Scientist: The target is S23 ribosomal protein from Bacteroidales: MAHYQNLPVFKDAYDLLLRVYTVSRTFQRDFRYTIGEDLKKMLMTMMLCLFRANRSREKLCEVALCREHIEEVKIYLRILHDLKQLSLKQYVLLSERSEAISKQLAAWDKYLTKNAVVRRDGGESNDL

The starting antibody Fv is: VH: EVQLVESGGGLVQPGGSLRLSCAASGFTFNRPMLNWVRQAPGKGLEWVGEIISYGDKVTTHYAESVKGRFTISRDDSKNSLYLQMNSLKTEDTAVYYCARLYFSPLSYSGGEAYASPWGQGTTVTVSS VL: DIVMTQTPLSLSVTPGQPASISCKSSQSLGEGYSDWNLNWVLQKPGQSPQRLIYEASNRDSGVPDRFSGSGSGTDFTLKISRVEAEDVGVYYCMQFDELNTFGQGTKLEIK

In silico complex, binder last:
Amino acid sequence: MAHYQNLPVFKDAYDLLLRVYTVSRTFQRDFRYTIGEDLKKMLMTMMLCLFRANRSREKLCEVALCREHIEEVKIYLRILHDLKQLSLKQYVLLSERSEAISKQLAAWDKYLTKNAVVRRDGGESNDL
Amino acid sequence: EVQLVESGGGLVQPGGSLRLSCAASGFTFNRPMLNWVRQAPGKGLEWVGEIISYGDKVTTHYAESVKGRFTISRDDSKNSLYLQMNSLKTEDTAVYYCARLYFSPLSYSGGEAYASPWGQGTTVTVSS
Amino acid sequence: DIVMTQTPLSLSVTPGQPASISCKSSQSLGEGYSDWNLNWVLQKPGQSPQRLIYEASNRDSGVPDRFSGSGSGTDFTLKISRVEAEDVGVYYCMQFDELNTFGQGTKLEIK
Repeated sequence: MAHYQNLPVFKDAYDLLLRVYTVSRTFQRDFRYTIGEDLKKMLMTMMLCLFRANRSREKLCEVALCREHIEEVKIYLRILHDLKQLSLKQYVLLSERSEAISKQLAAWDKYLTKNAVVRRDGGESNDL
Repeated sequence: EVQLVESGGGLVQPGGSLRLSCAASGFTFNRPMLNWVRQAPGKGLEWVGEIISYGDKVTTHYAESVKGRFTISRDDSKNSLYLQMNSLKTEDTAVYYCARLYFSPLSYSGGEAYASPWGQGTTVTVSS
Repeated sequence: DIVMTQTPLSLSVTPGQPASISCKSSQSLGEGYSDWNLNWVLQKPGQSPQRLIYEASNRDSGVPDRFSGSGSGTDFTLKISRVEAEDVGVYYCMQFDELNTFGQGTKLEIK
């Protein structure tokens, strides 16, 4: 299949990570090294999960972890906005990117779940 | 193909009211930020206002020149954006555009889905 | 309010020659991310405005590579390496860091 760097979801996740790193330099100290650091770690972990999902036989587990992380990212972005560490425009633009990632992961999860059911039903004639 | 079409322009006397509409085709108004921009005859572009949706909340912002007189709303079920103009003045005479002003491409959605369209405009003339 | 000041306001260029338009904001458009908040818009004669450059330096789809944008902080520049007849129109910079404001516009004409 395509190299992981060519996956739309990987590109959007990488872009979101870089944008969060950039804007986090403006967070007040109380939030930069707490919520801000946790947000960056969640994004980095999600990037590694995407890398493993692209290469791994256990794709469904890795995609499920990515989905958990992106939902946590959405929560942290909202918290940072409510704490006035993100402007309204920053929050909305970052949130739209996180939603695009979430939708792509949900679609990938759906695809993998249907293919797992087909394999367990013993139909080797089904196209993988 | 993404298109925005404005309507509702016309001739109105000072102190009057007018409601402009903007209908989208080729996409659904599922983006958080939509804008009205105007251009007086022979003049440059002037931002009028924006509507920003995030989560379950909606926020509007207006240029100082129209604040208190103009109201922006949206109806996602009709895929439409509105500009209610009250207490009109001769200096409100302009072509009014609706637009998606500052949308950046995302890899997930593809380049074509991420056009930043402007409508063709609707003319408002305020004269006694 | 952030004021966007364009220079020059009018520019007359011989075809094939370069052109440069400056846009200055009254305050930084974002520490470390100012380029996110600046677009260039072109309005050709008799047409609606269309985005030309997004995030200071990225060409929109279909924009020729003779257009380039640069800058950060308060100082932004649009360059056309070789002006062509189809490039006539009014060029606006636009910021959207704090509310949204356009520059005054720069009218580009062919000599």

All structures and binding outcomes here are computed, not measured.

Numbering each chain sequentially, the first candidate changes heavy Ile52 to Leu in CDR-H2 and heavy Tyr108 to His in CDR-H3. What happens?

Colleague: Computed binding goes down sharply. In the starting design, heavy Ile52 rests against target Leu88, while heavy Tyr108 makes a backbone hydrogen bond to target Asp12 and touches target Gln104. The mutant has no reliable placement on the target, and the two effects cannot be separated. The starting design remains the running best.

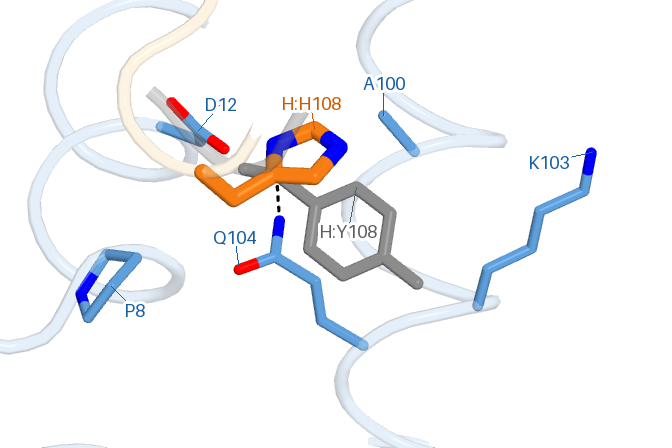
Heavy Tyr108 to His is shown with target Pro8, Asp12 and Gln104, with the old side chain gray, the new one orange and target residues blue. Only one of the repeated predictions is pictured each time, with dashes for its possible hydrogen bonds; the text counts only contacts that most of the models share.

Scientist: What about light Trp36 to Glu, in CDR-L1?

Colleague: It is predicted to bind far more weakly. The tryptophan lies against target Arg19 and Thr22. Glutamate could in principle pair with that arginine, but no convincing complex emerges, suggesting that the broad ring matters more here than a complementary charge.

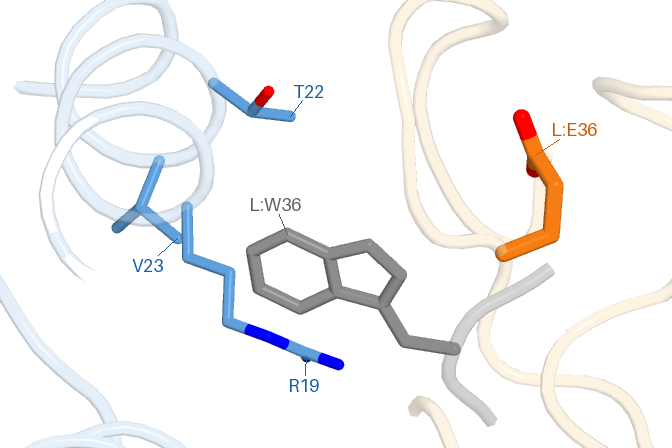
Light Trp36 to Glu is shown with target Arg19, Thr22 and Val23.

Scientist: And light Glu55 to Asp, in CDR-L2?

Colleague: Computed binding goes down steeply. The glutamate forms a salt bridge with target Arg19. Aspartate keeps the charge but is one carbon shorter, so it may not reach, although the mutant's position is too uncertain to confirm that.

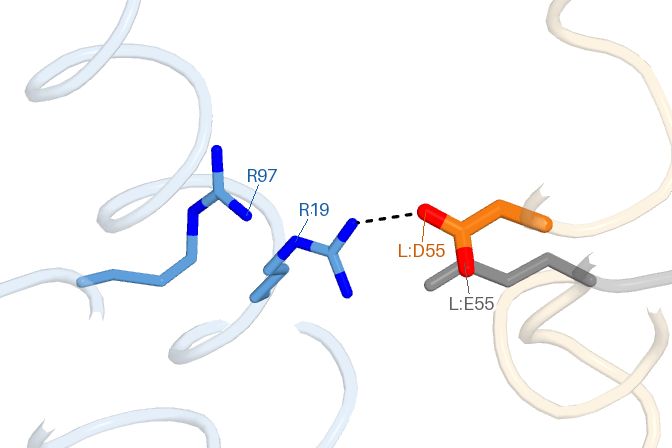
Light Glu55 to Asp is shown with target Arg19 and Arg97.

Scientist: How does heavy Tyr54 to Val, in CDR-H2, fare?

Colleague: It is predicted to bind more tightly and becomes the running best. Tyrosine touches target Leu88, Tyr91 and Val92. Valine keeps the contacts with Tyr91 and Val92, while light Tyr33 loses its contact with target Thr22. A compact side chain may fit this hydrophobic patch more easily, but the contacts alone do not explain the gain.

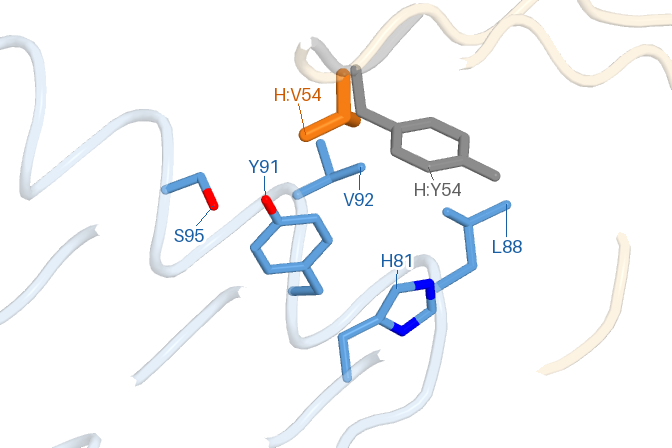
Heavy Tyr54 to Val is shown with target Leu88, Tyr91 and Val92.

Scientist: With heavy Val54 carried forward, what does heavy Arg31 to Ser do in CDR-H1?

Colleague: Computed binding is essentially unchanged, and the mutation is not kept. In the running best, the arginine sits near target Lys103, another positive charge. Serine only grazes target Glu96, so it may relieve some repulsion while offering little of its own.

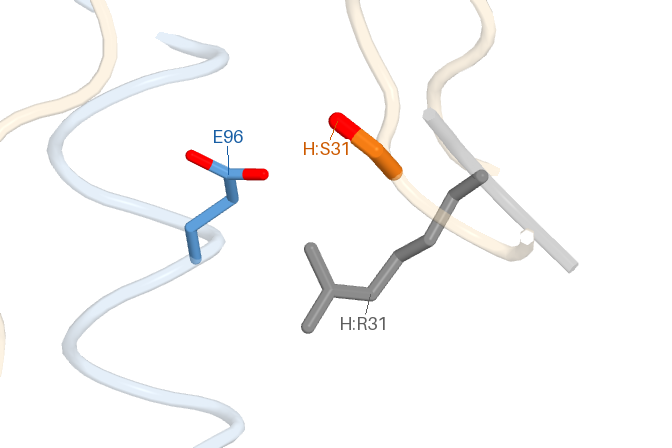
Heavy Arg31 to Ser is shown with target Glu96, with the old binder laid onto the new pose.

Scientist: Suppose we combine heavy Leu106 to Pro in CDR-H3 with light Phe96 to Tyr in CDR-L3?

Colleague: That candidate is predicted to bind much more weakly. Heavy Leu106 normally lies against target Asp12 and Arg97, and light Phe96 makes a backbone hydrogen bond to target Lys89. The mutant finds no dependable binding arrangement. Proline may distort the heavy loop, but the tyrosine could also be responsible.

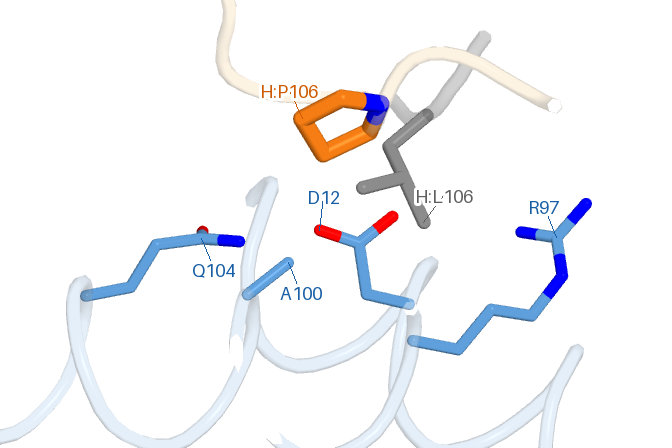
Heavy Leu106 to Pro is shown with target Asp12, Arg97 and Ala100.

Scientist: What about heavy Ile52 to Val with light Asn37 to Ser, in CDR-L1?

Colleague: Computed binding goes down. Valine still touches target Leu88, and neither residue at light position 37 makes a lasting target contact. Heavy Leu106 even gains contact with target Ala100, and light Trp36 with target Leu94, so the contacts leave the decline unexplained.

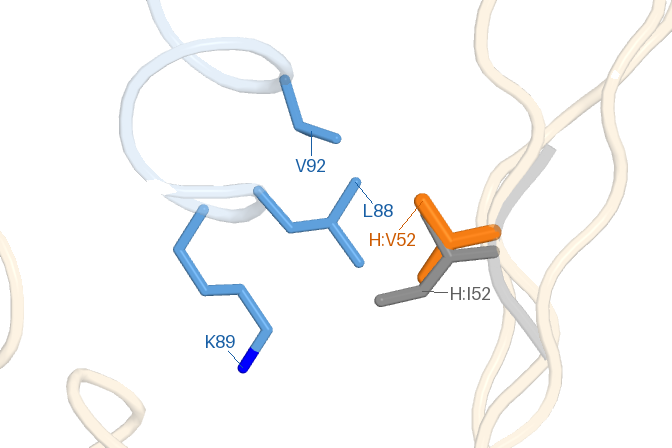
Heavy Ile52 to Val is shown with target Leu88, Lys89 and Val92.

Scientist: And heavy Ile52 to Leu together with heavy Arg100 to Lys, in CDR-H3?

Colleague: This pair is predicted to bind more weakly. Leucine retains the contact with target Leu88, and lysine brushes target Glu96, whereas the arginine has no consistent target partner. Elsewhere, heavy Glu50 loses its salt bridge to target Lys89, and heavy Ser107 leaves target Pro8. Either conservative change might be disturbing its neighbors.

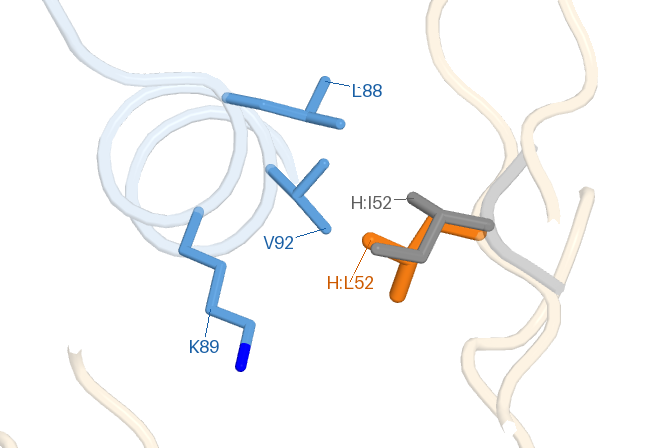
Heavy Ile52 to Leu is shown with target Leu88, Lys89 and Val92.

Scientist: What does heavy Leu106 to Arg do by itself?

Colleague: Computed binding goes down. Arginine touches target Ala100 in place of leucine's partners, Asp12 and Arg97. Heavy Ser107 also loses target Pro8 and Lys11, and heavy Val54 loses target Val92. A longer, positive side chain near target Arg97 plausibly shifts the loop.

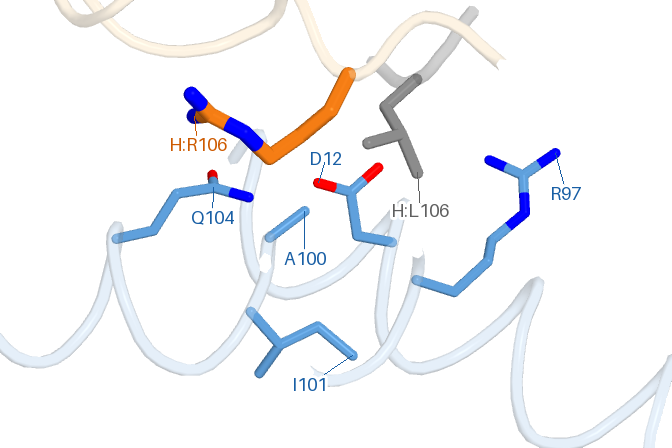
Heavy Leu106 to Arg is shown with target Asp12, Arg97 and Ala100.

Scientist: How about heavy Met33 to His, in CDR-H1, with light Glu55 to Asn?

Colleague: It is predicted to bind far more weakly. The methionine supplies a hydrophobic contact with target Val92, and neutral asparagine cannot replace the glutamate's salt bridge to target Arg19. Either change could matter, and there is no trustworthy model of the new contacts.

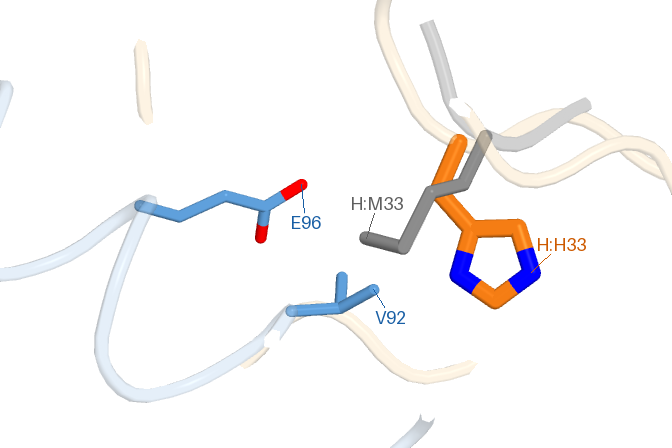
Heavy Met33 to His is shown with target Val92 and Glu96.

Scientist: What follows from heavy Val54 to Asp with heavy Phe103 to Thr, in CDR-H3?

Colleague: Computed binding goes up, and both mutations enter the running best. Aspartate gives up valine's contact with target Val92 but stays against Tyr91, adding a salt bridge and a backbone hydrogen bond to target Arg78. Phenylalanine lies against target Glu96, whereas threonine only skims target Leu93.

Nearby, heavy Arg100 gains a salt bridge to target Glu96, heavy Tyr102 meets target Leu93, and heavy Ser104 hydrogen bonds to that leucine's backbone. Removing the ring may let the loop settle, though neither mutation can take the credit alone.

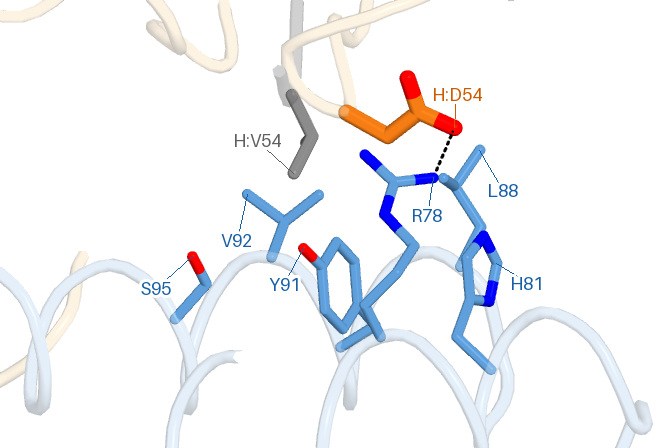
Heavy Val54 to Asp is shown with target Arg78, Tyr91 and Val92.

Scientist: From there, what about heavy Tyr102 to Arg, in CDR-H3, with light Phe96 to Leu?

Colleague: The candidate is predicted to bind more weakly. Tyrosine sits against target Lys89 and Leu93, which arginine scarcely reaches. Heavy Arg100 loses its salt bridge to target Glu96, and heavy Ser104 loses its hydrogen bonds to target Leu93 and Glu96. Light Leu96 preserves the backbone bond to target Lys89, which points toward the heavy mutation without isolating it.

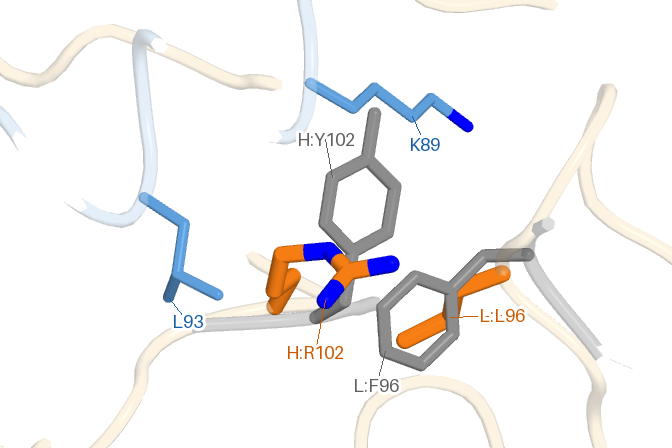
Heavy Tyr102 to Arg and light Phe96 to Leu are shown with target Lys89 and Leu93.

Scientist: And heavy Thr103 to Tyr with light Glu31 to Gln, in CDR-L1?

Colleague: Computed binding goes down. Tyrosine trades threonine's faint contact with target Leu93 for packing against Glu96. Heavy Ser104 gains a backbone hydrogen bond to target Arg97 but loses its bonds to Leu93 and Glu96. Light position 31 merely shifts from grazing target Arg25 to grazing Thr26, while light Trp36 loses target Thr22. A ring at heavy position 103 may crowd the loop, though the light mutation could contribute.

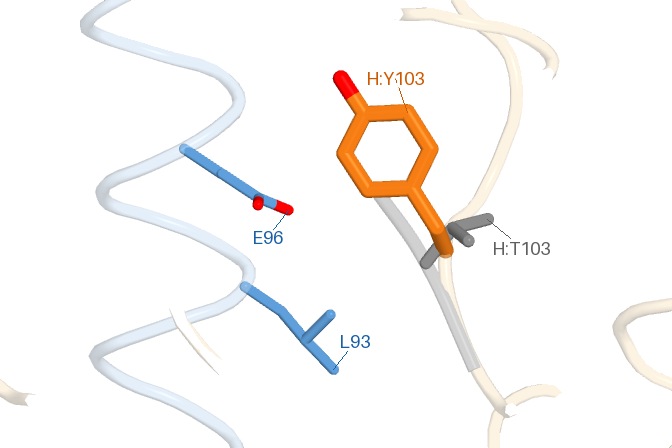
Heavy Thr103 to Tyr is shown with target Leu93 and Glu96.

Scientist: What happens with heavy Asp54 to Lys and heavy Pro105 to Ser, in CDR-H3?

Colleague: It is predicted to bind much more weakly. Lysine touches target Tyr91 and Ser95 but loses the bonds to Arg78, as a charge reversal would suggest. Serine hydrogen bonds to target Arg19, replacing proline's backbone bond to target Arg97. Heavy Tyr108 gains target Lys11, but heavy Tyr102 and Ser104 lose their interactions with target Leu93, and heavy Leu106 loses target Asp12. Both charge repulsion and a looser loop may be involved.

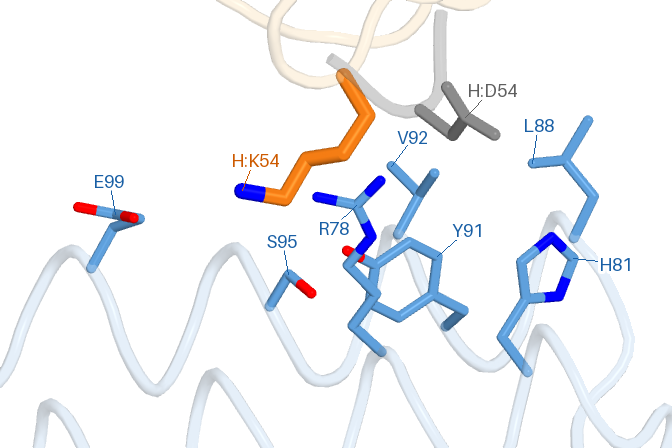
Heavy Asp54 to Lys is shown with target Arg78, Tyr91 and Ser95.

Scientist: Which design is best overall?

Colleague: The one that differs from the start by heavy Tyr54 to Asp and heavy Phe103 to Thr. It is predicted to bind far more tightly than the starting design, with moderate confidence in the modelled interface. Its sequence is: VH: EVQLVESGGGLVQPGGSLRLSCAASGFTFNRPMLNWVRQAPGKGLEWVGEIISDGDKVTTHYAESVKGRFTISRDDSKNSLYLQMNSLKTEDTAVYYCARLYTSPLSYSGGEAYASPWGQGTTVTVSS VL: DIVMTQTPLSLSVTPGQPASISCKSSQSLGEGYSDWNLNWVLQKPGQSPQRLIYEASNRDSGVPDRFSGSGSGTDFTLKISRVEAEDVGVYYCMQFDELNTFGQGTKLEIK

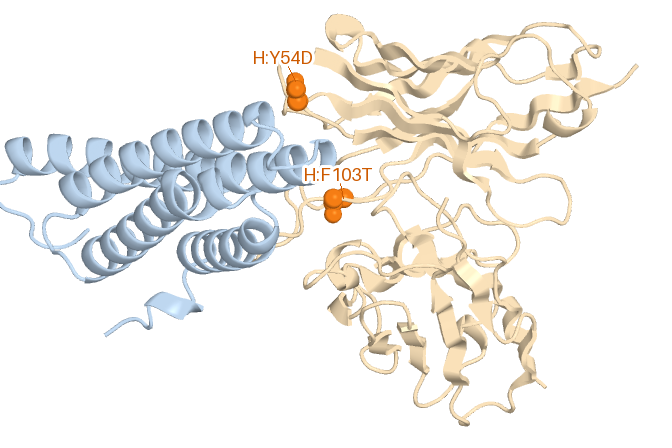
The final complex is shown with the target pale blue, the binder pale orange and the side chains of heavy Asp54 and Thr103 as orange spheres.

Scientist: So what does this target want from a binder?

Colleague: The predictions favor complementary charges along its helices: heavy Asp54 for target Arg78, heavy Glu50 for target Lys89, heavy Arg100 for target Glu96, and light Glu55, with its full reach, for target Arg19. They favor hydrophobic side chains at heavy Met33 and Ile52, over target Leu88, Val92 and Leu93, and leucine at heavy position 106. Rings appear to suit heavy Tyr102 and light Trp36, while CDR-L3 holds target Lys89 through hydrogen bonds.

They argue against shortening light Glu55, making light Trp36 acidic or putting arginine at heavy position 106. More tentatively, because the mutations come in pairs, they favor keeping heavy position 103 small, preserving heavy Pro105 and the hydrogen bonds of heavy Ser104, and avoiding a positive charge opposite target Arg78.